# Fitting a minibinder to a GntR-type protein from Magnetospirillum

This site posed a problem of mixed chemistry: nonpolar side chains lay among charged ones, across helices and loops. A binder has to cover such greasy patches without stranding nearby charges away from water or a partner. The target was an HTH GntR-type domain-containing protein from Magnetospirillum, and the binder was a 63-residue minibinder. All structures and binding outcomes here were computed, not measured.

Target sequence: MPSNPSAVGCAKVTMAERVWQQLAVEIVSGNVAGGRRLDEVEQAQRLGVSRTPLRESLRQLAALGLVENRPHRGVVVADGVGAGLFEVLAELEAACARSAAEKLAPDQAEVLRRLPADAMTILPWLREASGNAVLRGLLNTLWYPLVKDCQAQTAECQALIQSLRDSVAAGDANKAADAALAYVRRCRQLFLG

Starting binder: MENMTKEEREEKIQSHRNKIEQLEAVIELLEKKGPPRYKKAIELFQEMIDHHKRQIAILEAMQ

In the starting model, binder helix 1 ran along the target from Arg114 to Asp118, while helix 2 covered target Val111, Leu115, Met120, Thr121, Pro124 and Trp125. Each round added mutations to the template, meaning the best design so far.

## Round 1: Q22Y/L44V

Predicted binding under Q22Y/L44V was impaired. Binder Gln22 had rested against target Pro116, and binder Leu44 against target Pro124 and Trp125, but the variant could not be placed reliably. Valine may have been too short, or tyrosine too bulky. The two effects could not be separated, and neither mutation was kept.

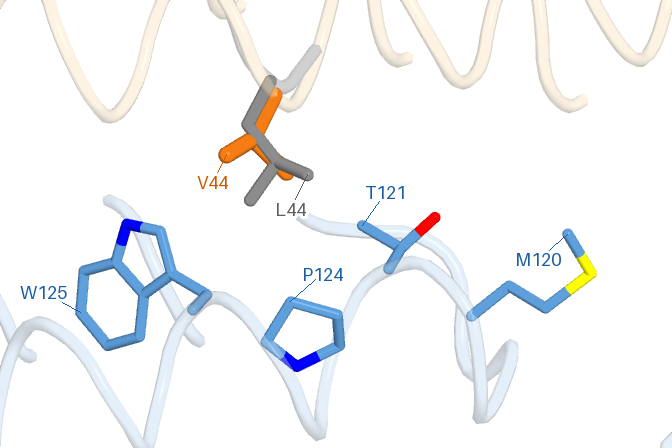
L44V laid onto the earlier design's pose, with the old side chain gray, the new one orange, and target Met120, Thr121, Pro124 and Trp125 blue. Throughout, dashed lines are the polar contacts of just the one model drawn; the description keeps to bonds found in a majority of the models.

## Round 2: K19L/L29I

Modelled binding by the K19L/L29I variant trailed that of the template, which stayed in place. Binder Lys19 had touched target Pro116 and formed a salt bridge with Asp118, while binder Leu29 lay against target Arg114. No dependable pose emerged. Leucine cannot form that salt bridge, a plausible cost, although the altered branching at 29 may also have mattered.

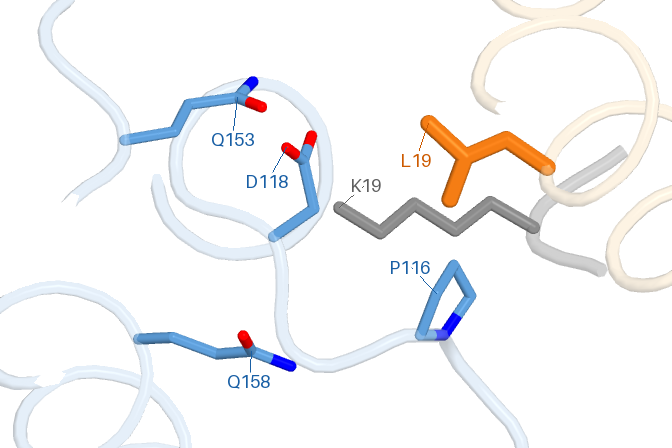
K19L with target Pro116, Asp118, Gln153 and Gln158.

## Round 3: I27V/M48I

Under I27V/M48I, predicted binding was better, and this became the template. Binder position 27 had no persistent target contact before or after. Ile48 kept methionine's contacts with target Met120 and Thr121 and added Val8, while binder Phe45 lost touch with target Thr121. The less flexible isoleucine may have suited this patch, but an indirect contribution from Val27 could not be excluded.

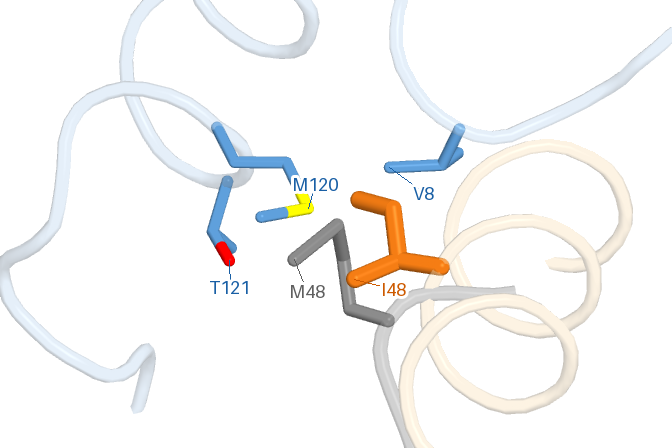
M48I with target Val8, Met120 and Thr121.

## Round 4: Q22M/L29F

With Q22M/L29F, interaction with the target was predicted to be disfavoured, so the pair was dropped. Binder Gln22 and Leu29 had leaned on target Pro116 and Arg114, respectively. A rigid phenyl ring might fit poorly beside that arginine, but the variant's placement was too uncertain to show it.

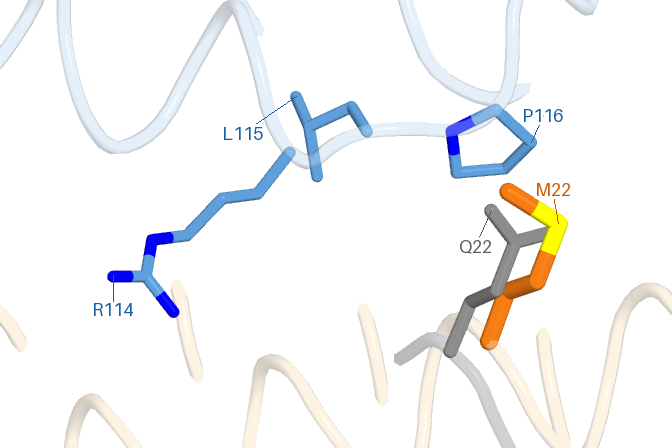
Q22M with target Arg114, Leu115 and Pro116.

## Round 5: K33Y/R37E

Computed binding under K33Y/R37E was severely impaired, and the template stood. Binder Lys33 had only grazed target Glu110, whereas binder Arg37 had formed a salt bridge with target Asp107. The variant had no trustworthy pose. Glutamate at 37 would turn attraction into repulsion, a likely explanation, though it was never tested without Tyr33.

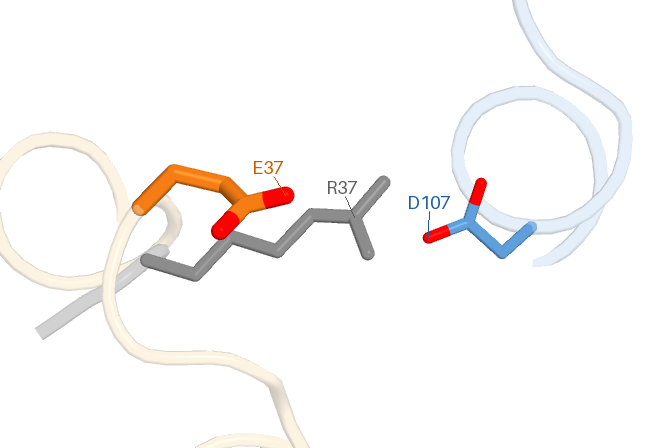
R37E with target Asp107.

## Round 6: V26Y

Predicted binding by the V26Y variant fell far behind that of the template. Binder Val26 had nestled against target Arg114 and Leu115, and with tyrosine there the binder could not be positioned with confidence. The space probably could not hold a large aromatic ring, and valine was retained.

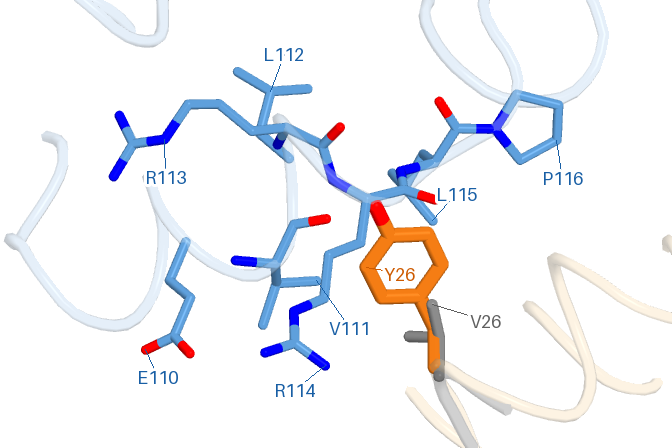
V26Y laid onto the earlier design's pose, with target residues Glu110 through Pro116.

## Round 7: K19G/F45A

Under K19G/F45A, modelled binding was far worse, and both mutations were discarded. Binder Phe45 had covered target Val111, Leu115 and Trp125, while binder Lys19 met target Pro116 and paired with Asp118. No reliable complex was obtained. Losing the ring, losing the charge or loosening the helix with glycine could each have contributed.

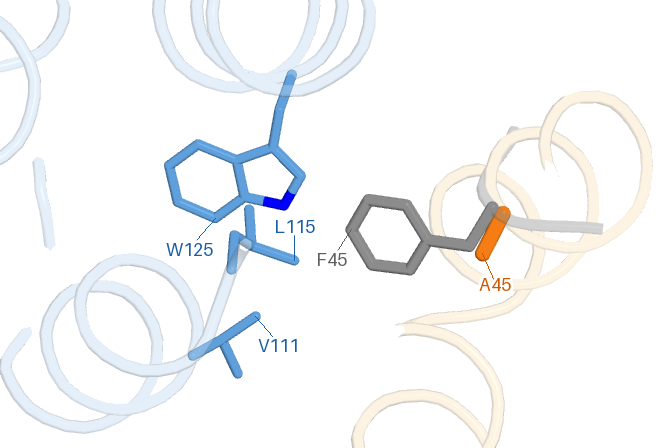
F45A laid onto the earlier design's pose, with target Val111, Leu115 and Trp125.

## Round 8: Q22N

With Q22N, the interaction was predicted to be strongly disfavoured, so glutamine stayed. Binder Gln22 had sat against target Pro116, and the variant's binding geometry was unresolved. Asparagine carries the same amide on a chain one carbon shorter, and the contacts did not explain so large a penalty.

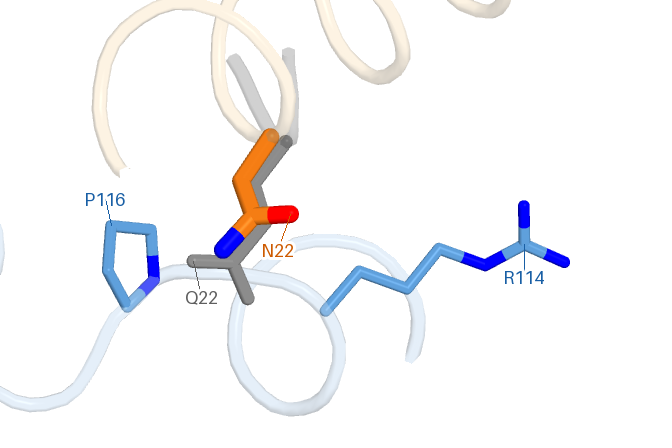
Q22N with target Arg114 and Pro116.

## Round 9: Y38W

Predicted binding under Y38W was improved. Binder Tyr38 had hydrogen-bonded to target Asp107, whereas Trp38 lay across target Asp107, Gln108 and Val111. The broad indole apparently gained more by covering this helical surface than was lost with the hydrogen bond. Trp38 joined the template.

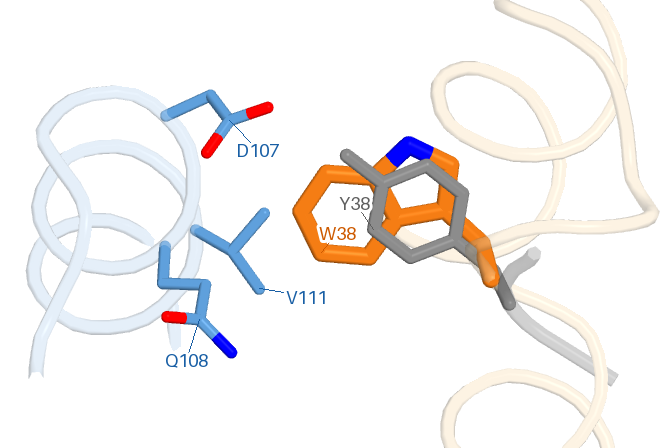
Y38W with target Asp107, Gln108 and Val111.

## Round 10: F45L/I48M

Computed binding by the F45L/I48M variant lagged far behind that of the template, which was retained. Binder Phe45 had engaged target Val111, Leu115 and Trp125, and binder Ile48 target Met120 and Thr121. The variant yielded no convincing pose. Since Met48 had been accommodated in the starting design, I suspect the lost ring, but neither mutation was isolated.

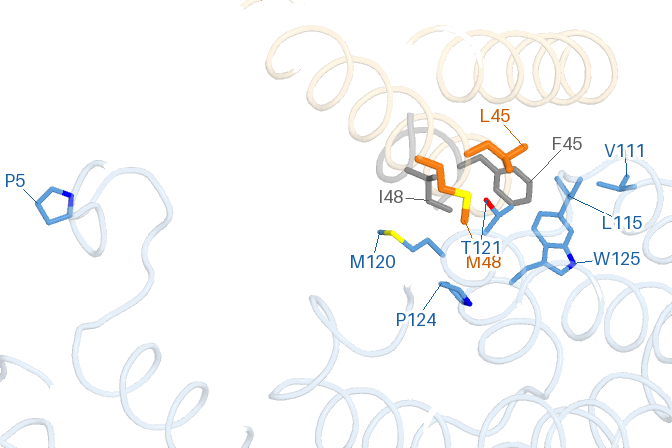
F45L/I48M with target residues including Val111, Leu115, Met120, Thr121 and Trp125.

## Round 11: Q22D/E47T

Under Q22D/E47T, predicted binding was essentially unaffected, and the template did not change. Binder Asp22 kept the contact with target Pro116. Binder Glu47 had brushed target Pro5 and Ser6, while Thr47 made no lasting contact. Aspartate is about the size of asparagine, so shortness alone seemed a poor explanation for round 8, although the surrounding sequence now differed.

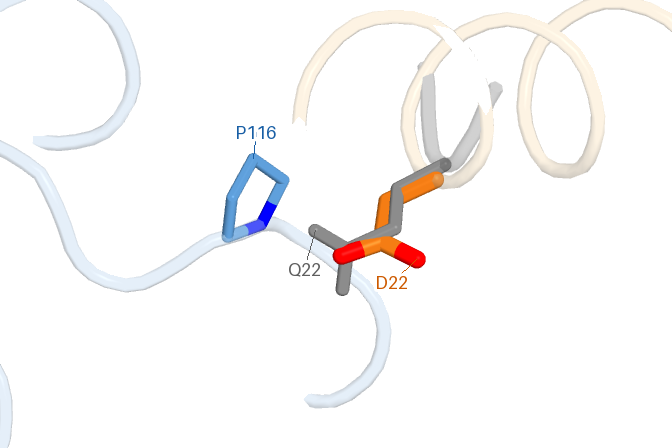
Q22D with target Pro116.

## Round 12: V26L/L30A

With V26L/L30A, the modelled interaction was heavily disfavoured, and the pair was rejected. Binder Val26 had fitted against target Arg114 and Leu115, and binder Leu30 had just reached target Val111. The variant could not be placed securely. Crowding at 26 would agree with the tyrosine result, but alanine at 30 might also have weakened the binder's own packing.

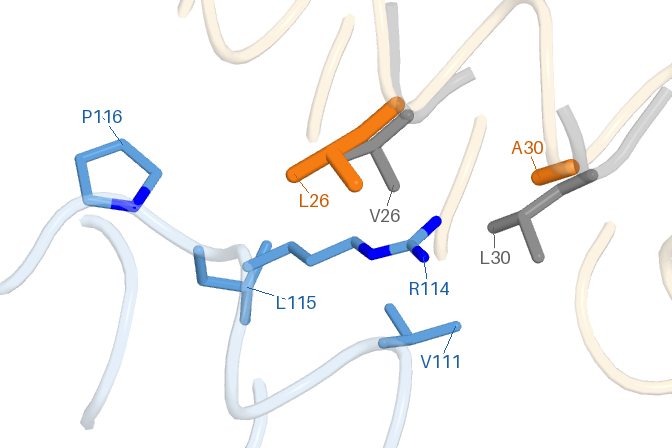
V26L/L30A with target Val111, Arg114, Leu115 and Pro116.

## Round 13: A41D

Computed binding under A41D was improved, and the mutation was carried forward. Binder Ala41 had scarcely reached target Trp125, whereas Asp41 formed a hydrogen bond with it. Tryptophan is largely hydrophobic, but its ring NH is a donor, and supplying an acceptor probably accounted for the gain.

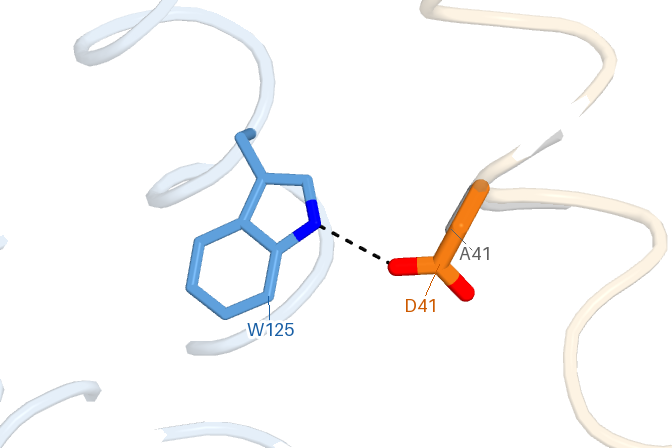
A41D with target Trp125.

## Round 14: K40R/H52Y

Predicted binding by the K40R/H52Y variant surpassed that of the template, which it replaced. Binder Lys40 had lacked a stable partner, while Arg40 formed a salt bridge with target Glu128, despite lying near the positive target Arg136.

Binder His52, hydrogen-bonded to target Asp118 at the start, by now only skimmed target Met120. Tyr52 settled against that methionine and hydrogen-bonded to the aspartate. Binder Glu47 also gained a hydrogen bond to target Ser6. Longer reach may have helped at both mutated positions, but neither could be credited alone.

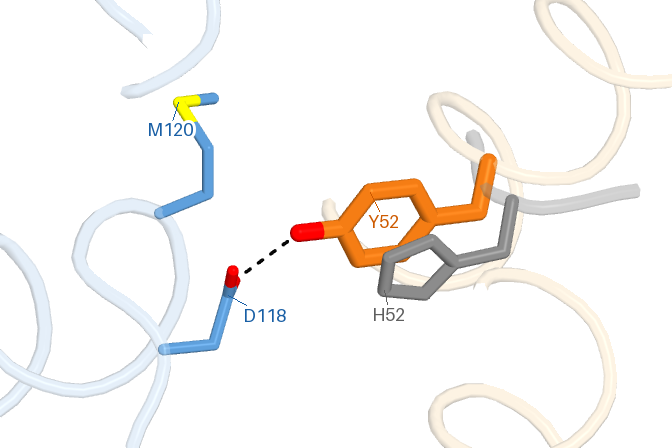
H52Y with target Asp118 and Met120.

## Round 15: Q22M

Under Q22M, modelled binding was about the same, and the mutation was not adopted. Binder Met22 rested on target Pro116 as glutamine had, while binder Glu47 lost its hydrogen bond to target Ser6. This tolerance cast suspicion on L29F in round 4, though that round used an earlier template.

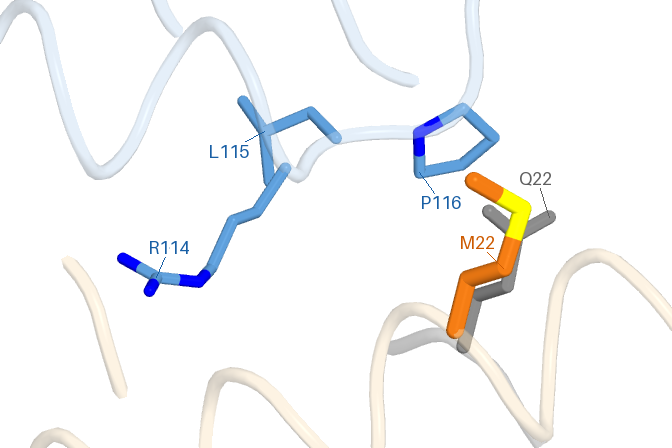
Q22M with target Arg114, Leu115 and Pro116.

## Round 16: Q22M/L29M

With Q22M/L29M, the interaction was predicted to be largely unaffected, leaving the template as it was. Binder Met22 and Met29 maintained the contacts with target Pro116 and Arg114, respectively. Flexible methionine could presumably stand in for leucine more readily than isoleucine or phenylalanine, though all three were tested only in pairs.

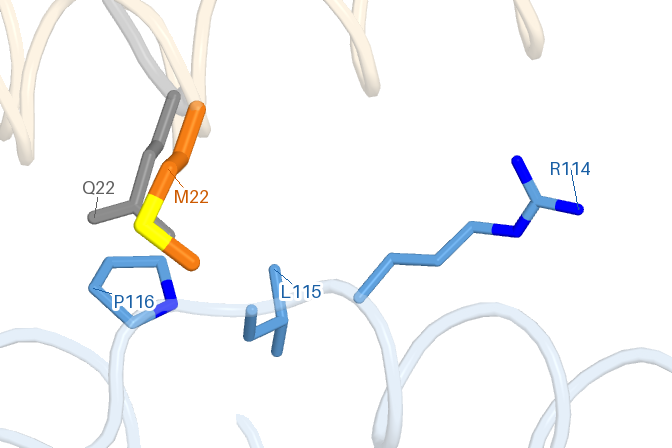
Q22M beside target Arg114, Leu115 and Pro116.

## Round 17: P35K/D50A

Predicted binding under P35K/D50A was preserved. Neither binder position held a consistent target contact before or after, which probably explained why such different side chains mattered so little. The pair was not carried forward.

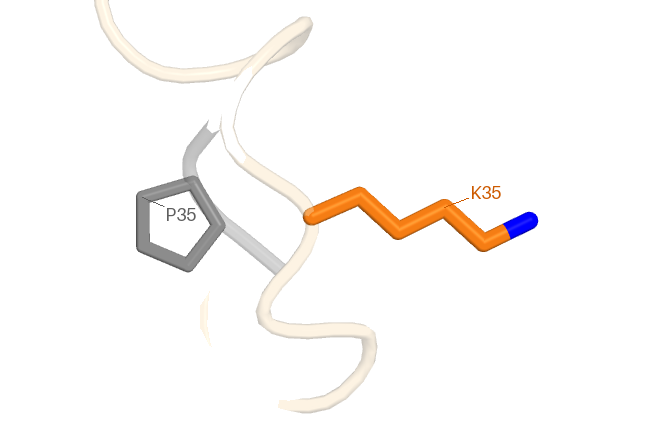
P35K, with no target residue close enough to be drawn.

## The final design

The best design came from round 14 and carried I27V/Y38W/K40R/A41D/M48I/H52Y. Its predicted binding was far better than that of the starting design, and its interface was modelled with confidence.

Final binder: MENMTKEEREEKIQSHRNKIEQLEAVVELLEKKGPPRWKRDIELFQEIIDHYKRQIAILEAMQ

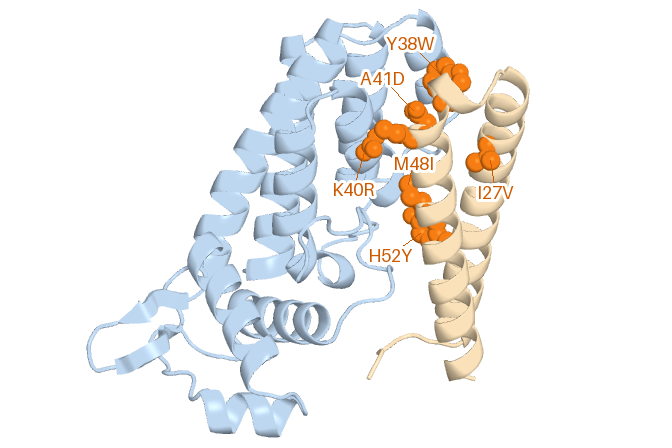
The whole final complex, with the target pale blue, the binder pale orange and side chains that differ from the start as orange spheres.

## What this target wanted from a binder

The predictions favoured a nonpolar centre: compact Val26 against target Arg114 and Leu115, aromatic Phe45 against target Val111, Leu115 and Trp125, Leu44 over target Pro124 and Trp125, and Ile48 on target Met120 and Thr121. The gains traceable to single mutations were a broad indole at binder position 38 and a hydrogen-bond acceptor at 41.

Around that centre, the favoured design paired binder Lys19, Lys33, Arg37 and Arg40 with target Asp118, Glu110, Asp107 and Glu128, respectively. Binder Tyr52 offered both a ring for target Met120 and a hydroxyl for Asp118.

The predictions argued most directly against tyrosine at binder position 26 and asparagine at 22, although later templates tolerated methionine or aspartate at 22. Paired mutations also cautioned against enlarging 26, shrinking 30, 44 or 45, placing isoleucine or phenylalanine at 29, and giving up the positive charges at 19, 33 or 37.